Side-chain changes in a minibinder directed at a YbaK domain protein

The starting design was a 71-residue minibinder that sat with its first and third helices against a YbaK/aminoacyl-tRNA synthetase-associated domain-containing protein. All structures and outcomes described here were computed, and no binding was measured.

Target sequence: MSYNVAEVLFKEEKTMNKQQIYYMLDHNGYNYFSVDHPAVFTIEEMENCNLPYMEYVAKNLFLRDDKKEHYYLVVMTHDKSADLKKLKDVIGSRKLSFASEVDLAIKLDLIKGSVTPLGILNDEDRSVEVIIDNDIMNNEKVGVHPNTNEASVWLSPMDMVKIIEDHGNKIKFIDIPKAG

Starting design: MNLDPRDPEDREIKRQIFGRISDIYARQGYPRLTPEGEARLAEVRTAEELEAVISEFAVANRRAAGGKPPF

Modelled complex:
């Protein structure tokens, strides 16, 4: 089993939910726009919500290697594919697969459908490496979930990076090939 | 990791994982993972089996909550 017993047995006192994300953003003076919407579990469902700034919605993948020793949260533009073989080569990892529902809950306090870089704030061990598509950094905004799939938040990519850096996780910027 | 059903610590680890995931769903207004999962969890012996059981019930709960259109 790859799960850390301490992670399982000792639930941390503070988790970052939607309201605590908004409080953090407000308290630190980050500019953001947020929308509540029905729960979405796929990009297709999200497209049906007629949200503003959909061109800036990120595709977020939570991945693990084949030994379940290294975990990656990949943030990419939504026009790119989840080609794990290409991602492996660009990241320089072992063979990748999608992390499980259990991994999401234990490491990020998330369910599938709400994978987001803001979940990193629940990664108390700073064990998840964040991989950012350079094309995200070229956009005015990035749209992500505030740790729930019933809302979306848009903020500058630089502010997203600062939030992750301030929390203390490793960040790597890579060029992710377009689908094709 | 071995999740021996006869080992109290291993039983508690399984219960804690299931409970955490169920609590996350409840906080977002979704149904808790089903009680049927507890009987299956009692017999799980590996991490891979645990992930499979949790994933199956998580998918079922999301579908019951309308995570997909009915058509």

On binder helix 1, I17, I21 and I24 lay along a largely nonpolar target surface that included V8, V102, A105, I106 and I111, while R27 paired with target D109. On helix 3, E51 and R62 formed salt bridges with target R64 and E101, respectively. Each mutant was built on, and compared with, the best design so far, termed the incumbent.

Introducing M1V+I17Q was predicted to lower binding sharply. Binder M1 had touched the target's own M1, and I17 had rested on target V8, V102 and I106. The mutant could not be placed reliably on the target. A polar amide probably suited that hydrophobic patch poorly, although the two changes were not separated.

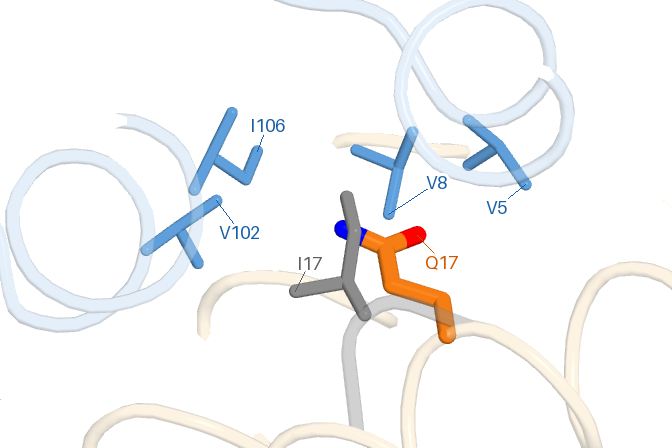
I17Q is shown with target V5, V8, V102 and I106, with the old side chain gray, the new one orange and target residues blue, as in every close-up. The close-ups each come from a single predicted structure, whose polar contacts are dashed; some don't hold up in repeat predictions, and the text doesn't count them.

With E51R+A58G, binding was likely to be much poorer, and no dependable complex emerged. Besides pairing with target R64, E51 had hydrogen-bonded to Y3 and S100 and lain against V102. Arginine would bring a positive charge up to R64, while glycine would remove the contact of A58 with target E101 and could loosen the helix.

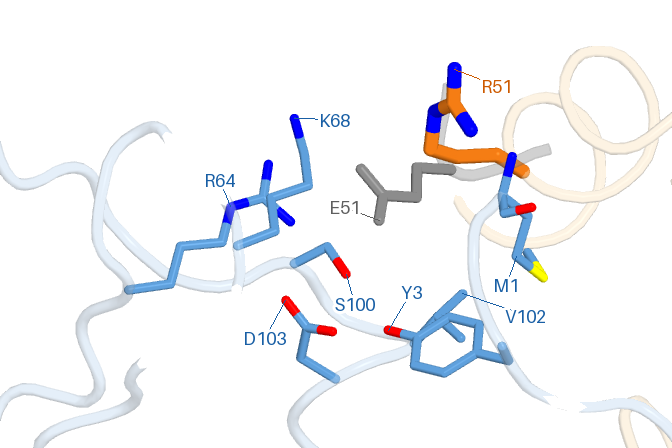
E51R is shown with target M1, Y3, R64, K68, S100, V102 and D103.

For I17G+E51N, the forecast was far worse binding, again without a settled placement. Glycine stripped away the side chain that had met target V8, V102 and I106, and the short, neutral asparagine could not form a salt bridge with R64. Either loss might have sufficed.

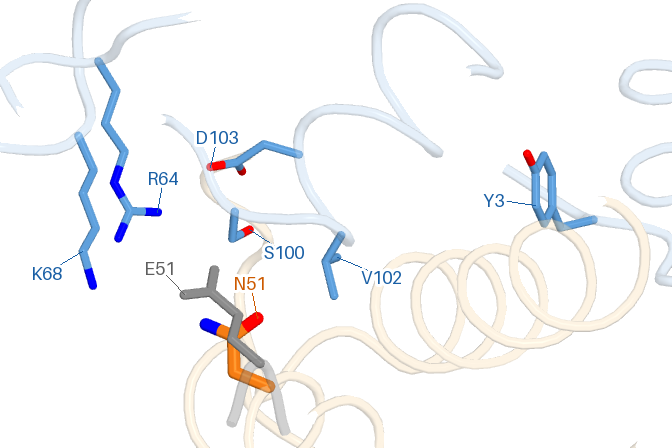
E51N is shown with target Y3, R64, K68, S100, V102 and D103.

The model suggested that E51M alone left affinity much lower than before, with the binder's position unresolved. Methionine could in principle still cover target Y3 and V102, but it offered neither the charge nor the hydrogen bonding of glutamate. Nonpolar contact was apparently not enough here.

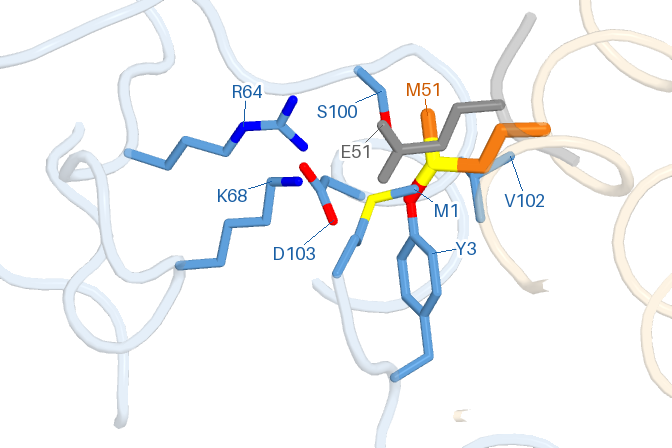
E51M is shown with target M1, Y3, R64, K68, S100, V102 and D103.

E51Q behaved computationally as a severely compromised binder, and it too lacked a trustworthy pose. Glutamine retained the size of glutamate and could still hydrogen-bond. The negative charge facing target R64 therefore seemed to be what all four replacements lacked, despite the nearby like charge of target D103.

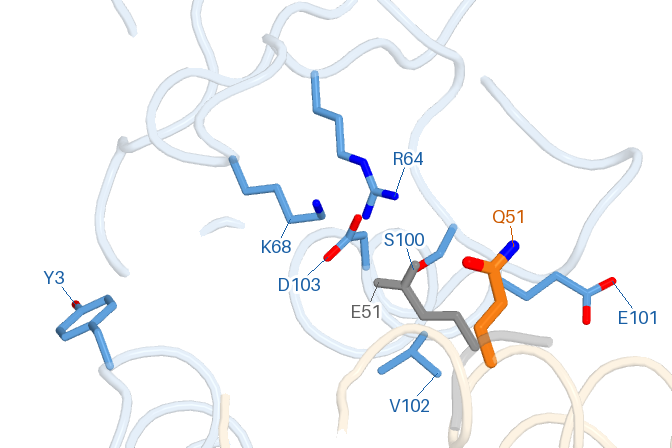
E51Q is shown with target Y3, R64, K68, S100, E101, V102 and D103.

The S55D+K68R mutant was expected to gain affinity, and it became the incumbent. S55 had made no lasting contact, whereas D55 lay against target E101 and hydrogen-bonded to its backbone. Binder K68 had only grazed target E45, and R68 found no regular partner. The binder shifted, so that R20 gained a salt bridge to target D109 and lost its bond to the E7 backbone, while I54 drew away from E101. The contacts pointed to D55 as the likelier contributor, but it was not tested alone.

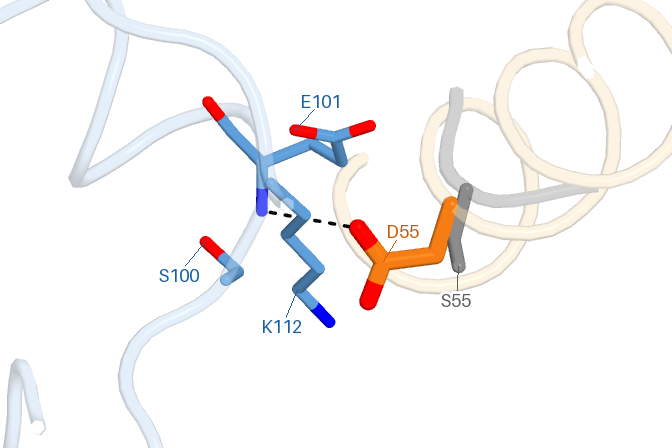
S55D is shown with target S100, E101 and K112.

Introducing R27D+A58H was predicted to weaken binding greatly. D27 lost the salt bridge to target D109, and the bulkier H58 met target F41 and K112 in place of E101. As the binder moved, R62 paired with target E45, but R20 also parted from D109, I24 from A105 and Q28 from I111. The loss of both bridges to D109 was a plausible cause, as was the added bulk at position 58.

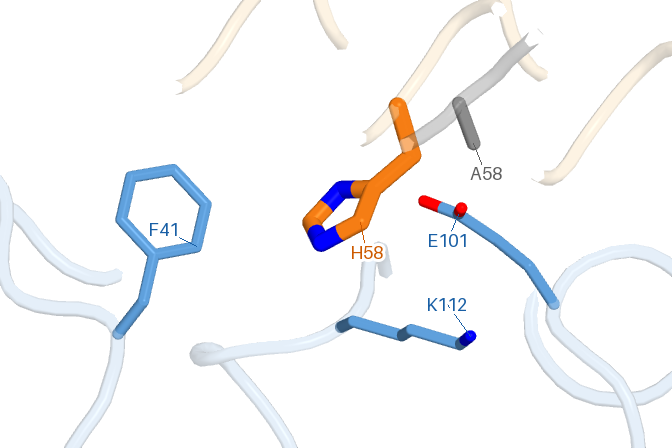
A58H is shown with target F41, E101 and K112.

With I13L, binding was likely to be better, and the change was carried forward. In the incumbent, I13 had touched target M1 and V5. Leucine reached Y3, N4 and V5, although binder Q16 lost contact with target L9. Branching farther from the backbone may have fitted the target's N-terminal segment better, and leucine also generally favors helices.

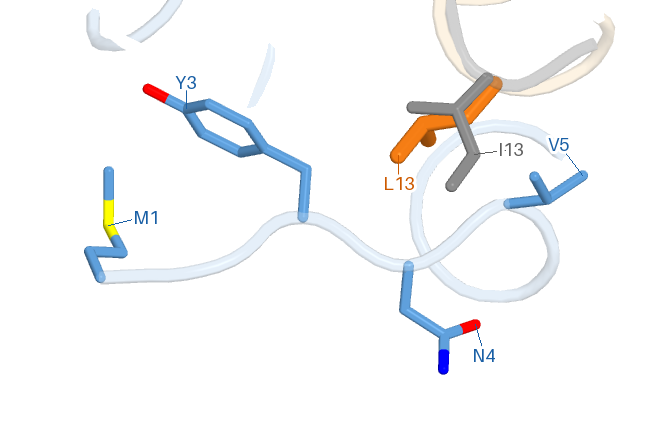
I13L is shown with target M1, Y3, N4 and V5.

For R62D+F71E, the prediction was much worse binding. R62 had paired with target E101 and F71 had rested on target L61, and neither acidic replacement held a contact. Binder R20 and I24 also slipped off target V8 and L110. A salt bridge and a hydrophobic contact thus disappeared together, and their costs could not be apportioned.

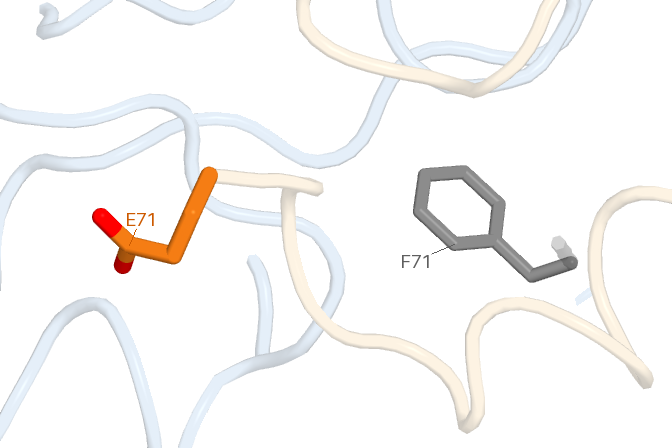
F71E is shown with the old binder laid onto the new pose and no target residue close enough to draw.

The model suggested that V59A left affinity higher than before, and this mutant became the incumbent. Neither side chain at this helix 3 position engaged the target consistently. Elsewhere, Q16 regained target L9 and L13 lost N4. These small exchanges did not clearly explain the result, though alanine may have steadied the helix.

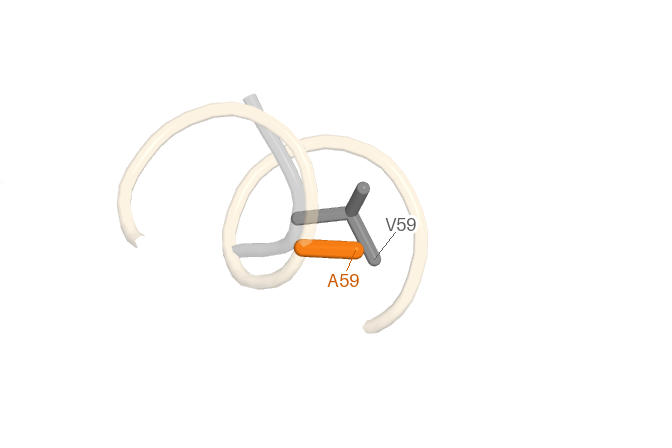
V59A is shown with no target residue close enough to draw.

L13I+A47K behaved in the model as a binder roughly equivalent to the incumbent, and was not retained. L13 had by then touched only target V5, whereas I13 also reached Y3 and N4. K47 lay on target Y3, where A47 had met M1. R20 gained target E12 and Q16 lost L9. Either aliphatic residue seemed workable at position 13, although K47 could have masked a cost of the reversion.

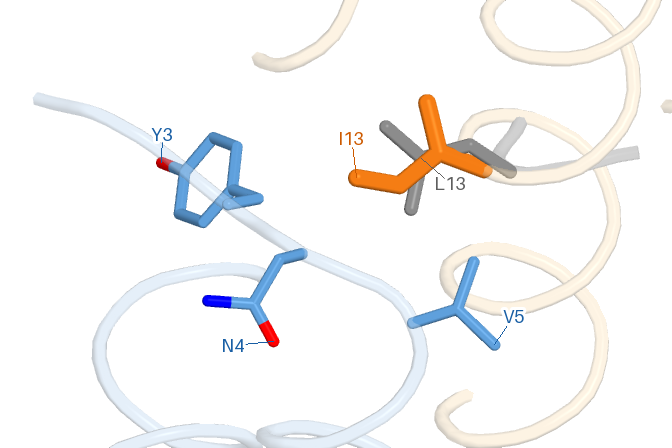
L13I is shown with target Y3, N4 and V5.

The A60L mutant was expected to keep about the affinity of the incumbent, which stayed in place. Neither alanine nor leucine made a sustained target contact, so the extra hydrophobic surface presumably had nothing on the target to cover.

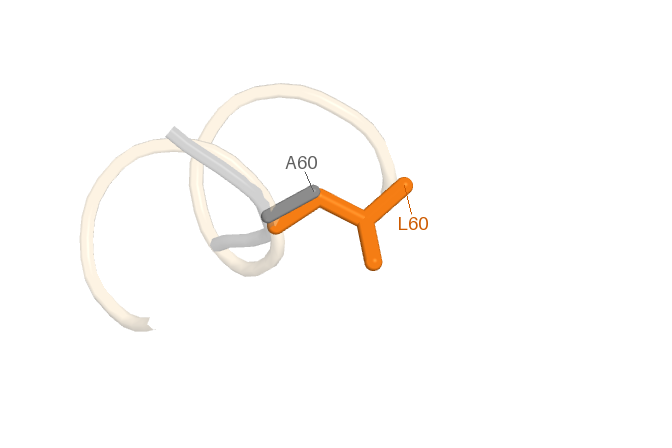
A60L is shown with no target residue close enough to draw.

Introducing T34S was predicted to raise binding, and the change was kept. This binder loop residue had no persistent target contact before or after losing its methyl group, so the contacts offered no explanation.

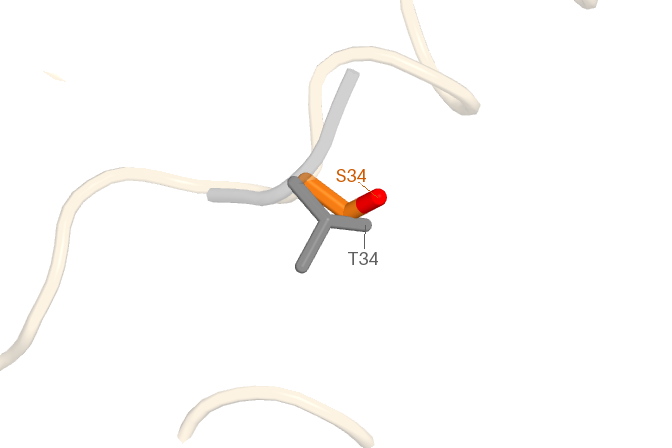
T34S is shown with no target residue close enough to draw.

With I54K, binding was likely to be far poorer. I54 had nestled against target E101 and V102, and the mutant yielded no credible arrangement with the target. Although lysine might have paired with E101, the site appeared to need a nonpolar side chain to cover V102.

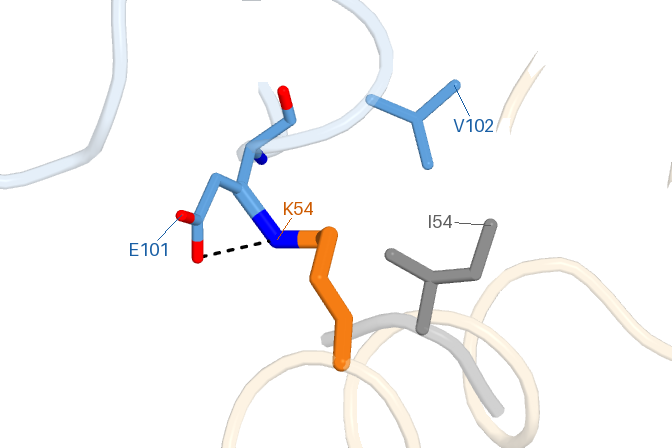
I54K is shown with target E101 and V102.

For A58D, the forecast was much worse binding. Alanine had fitted against target E101, whereas aspartate put a second negative charge beside it. Y25 and D55 lost contacts with E101, including the backbone bond from D55, which also left S100. New contacts of L13 and I17 with target V8, and of R62 with the K112 backbone, did not compensate. Charge repulsion in a confined space was the likely cause.

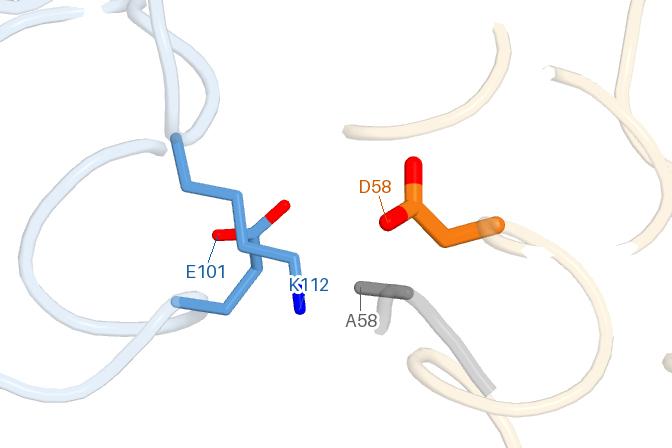
A58D is shown with target E101 and K112.

The best design overall combined I13L+T34S+S55D+V59A+K68R. It had a confidently modelled interface and was predicted to bind far better than the starting design.

Final design: MNLDPRDPEDRELKRQIFGRISDIYARQGYPRLSPEGEARLAEVRTAEELEAVIDEFAAANRRAAGGRPPF

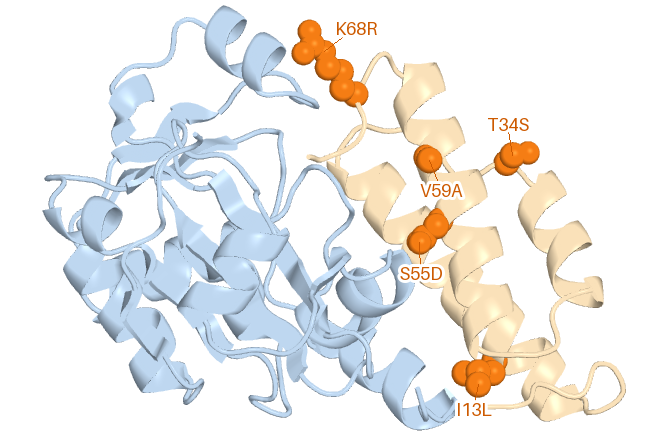
The final complex is shown with the target pale blue, the binder pale orange and the side chains that differ from the start as orange spheres.

Taken together, the predictions favored a hydrophobic binder face of I17, I21, I24 and I54 over target V102, A105 and I111, with leucine or perhaps isoleucine at position 13 against V5. Around it, they favored glutamate at 51 for target R64 and K68, and a small alanine at 58 against E101. With less certainty, since these were changed only in pairs, they favored arginines at 27 and 62 for target D109 and E101, and aspartate at 55, which in the final model bonded to the E101 backbone and paired with K112. Away from the target, A59 and S34 were preferred for unclear reasons. The changes to avoid were loss of the negative charge at 51, lysine at 54 and an acid at 58, and probably also bulk at 58 or a polar or absent side chain at 17.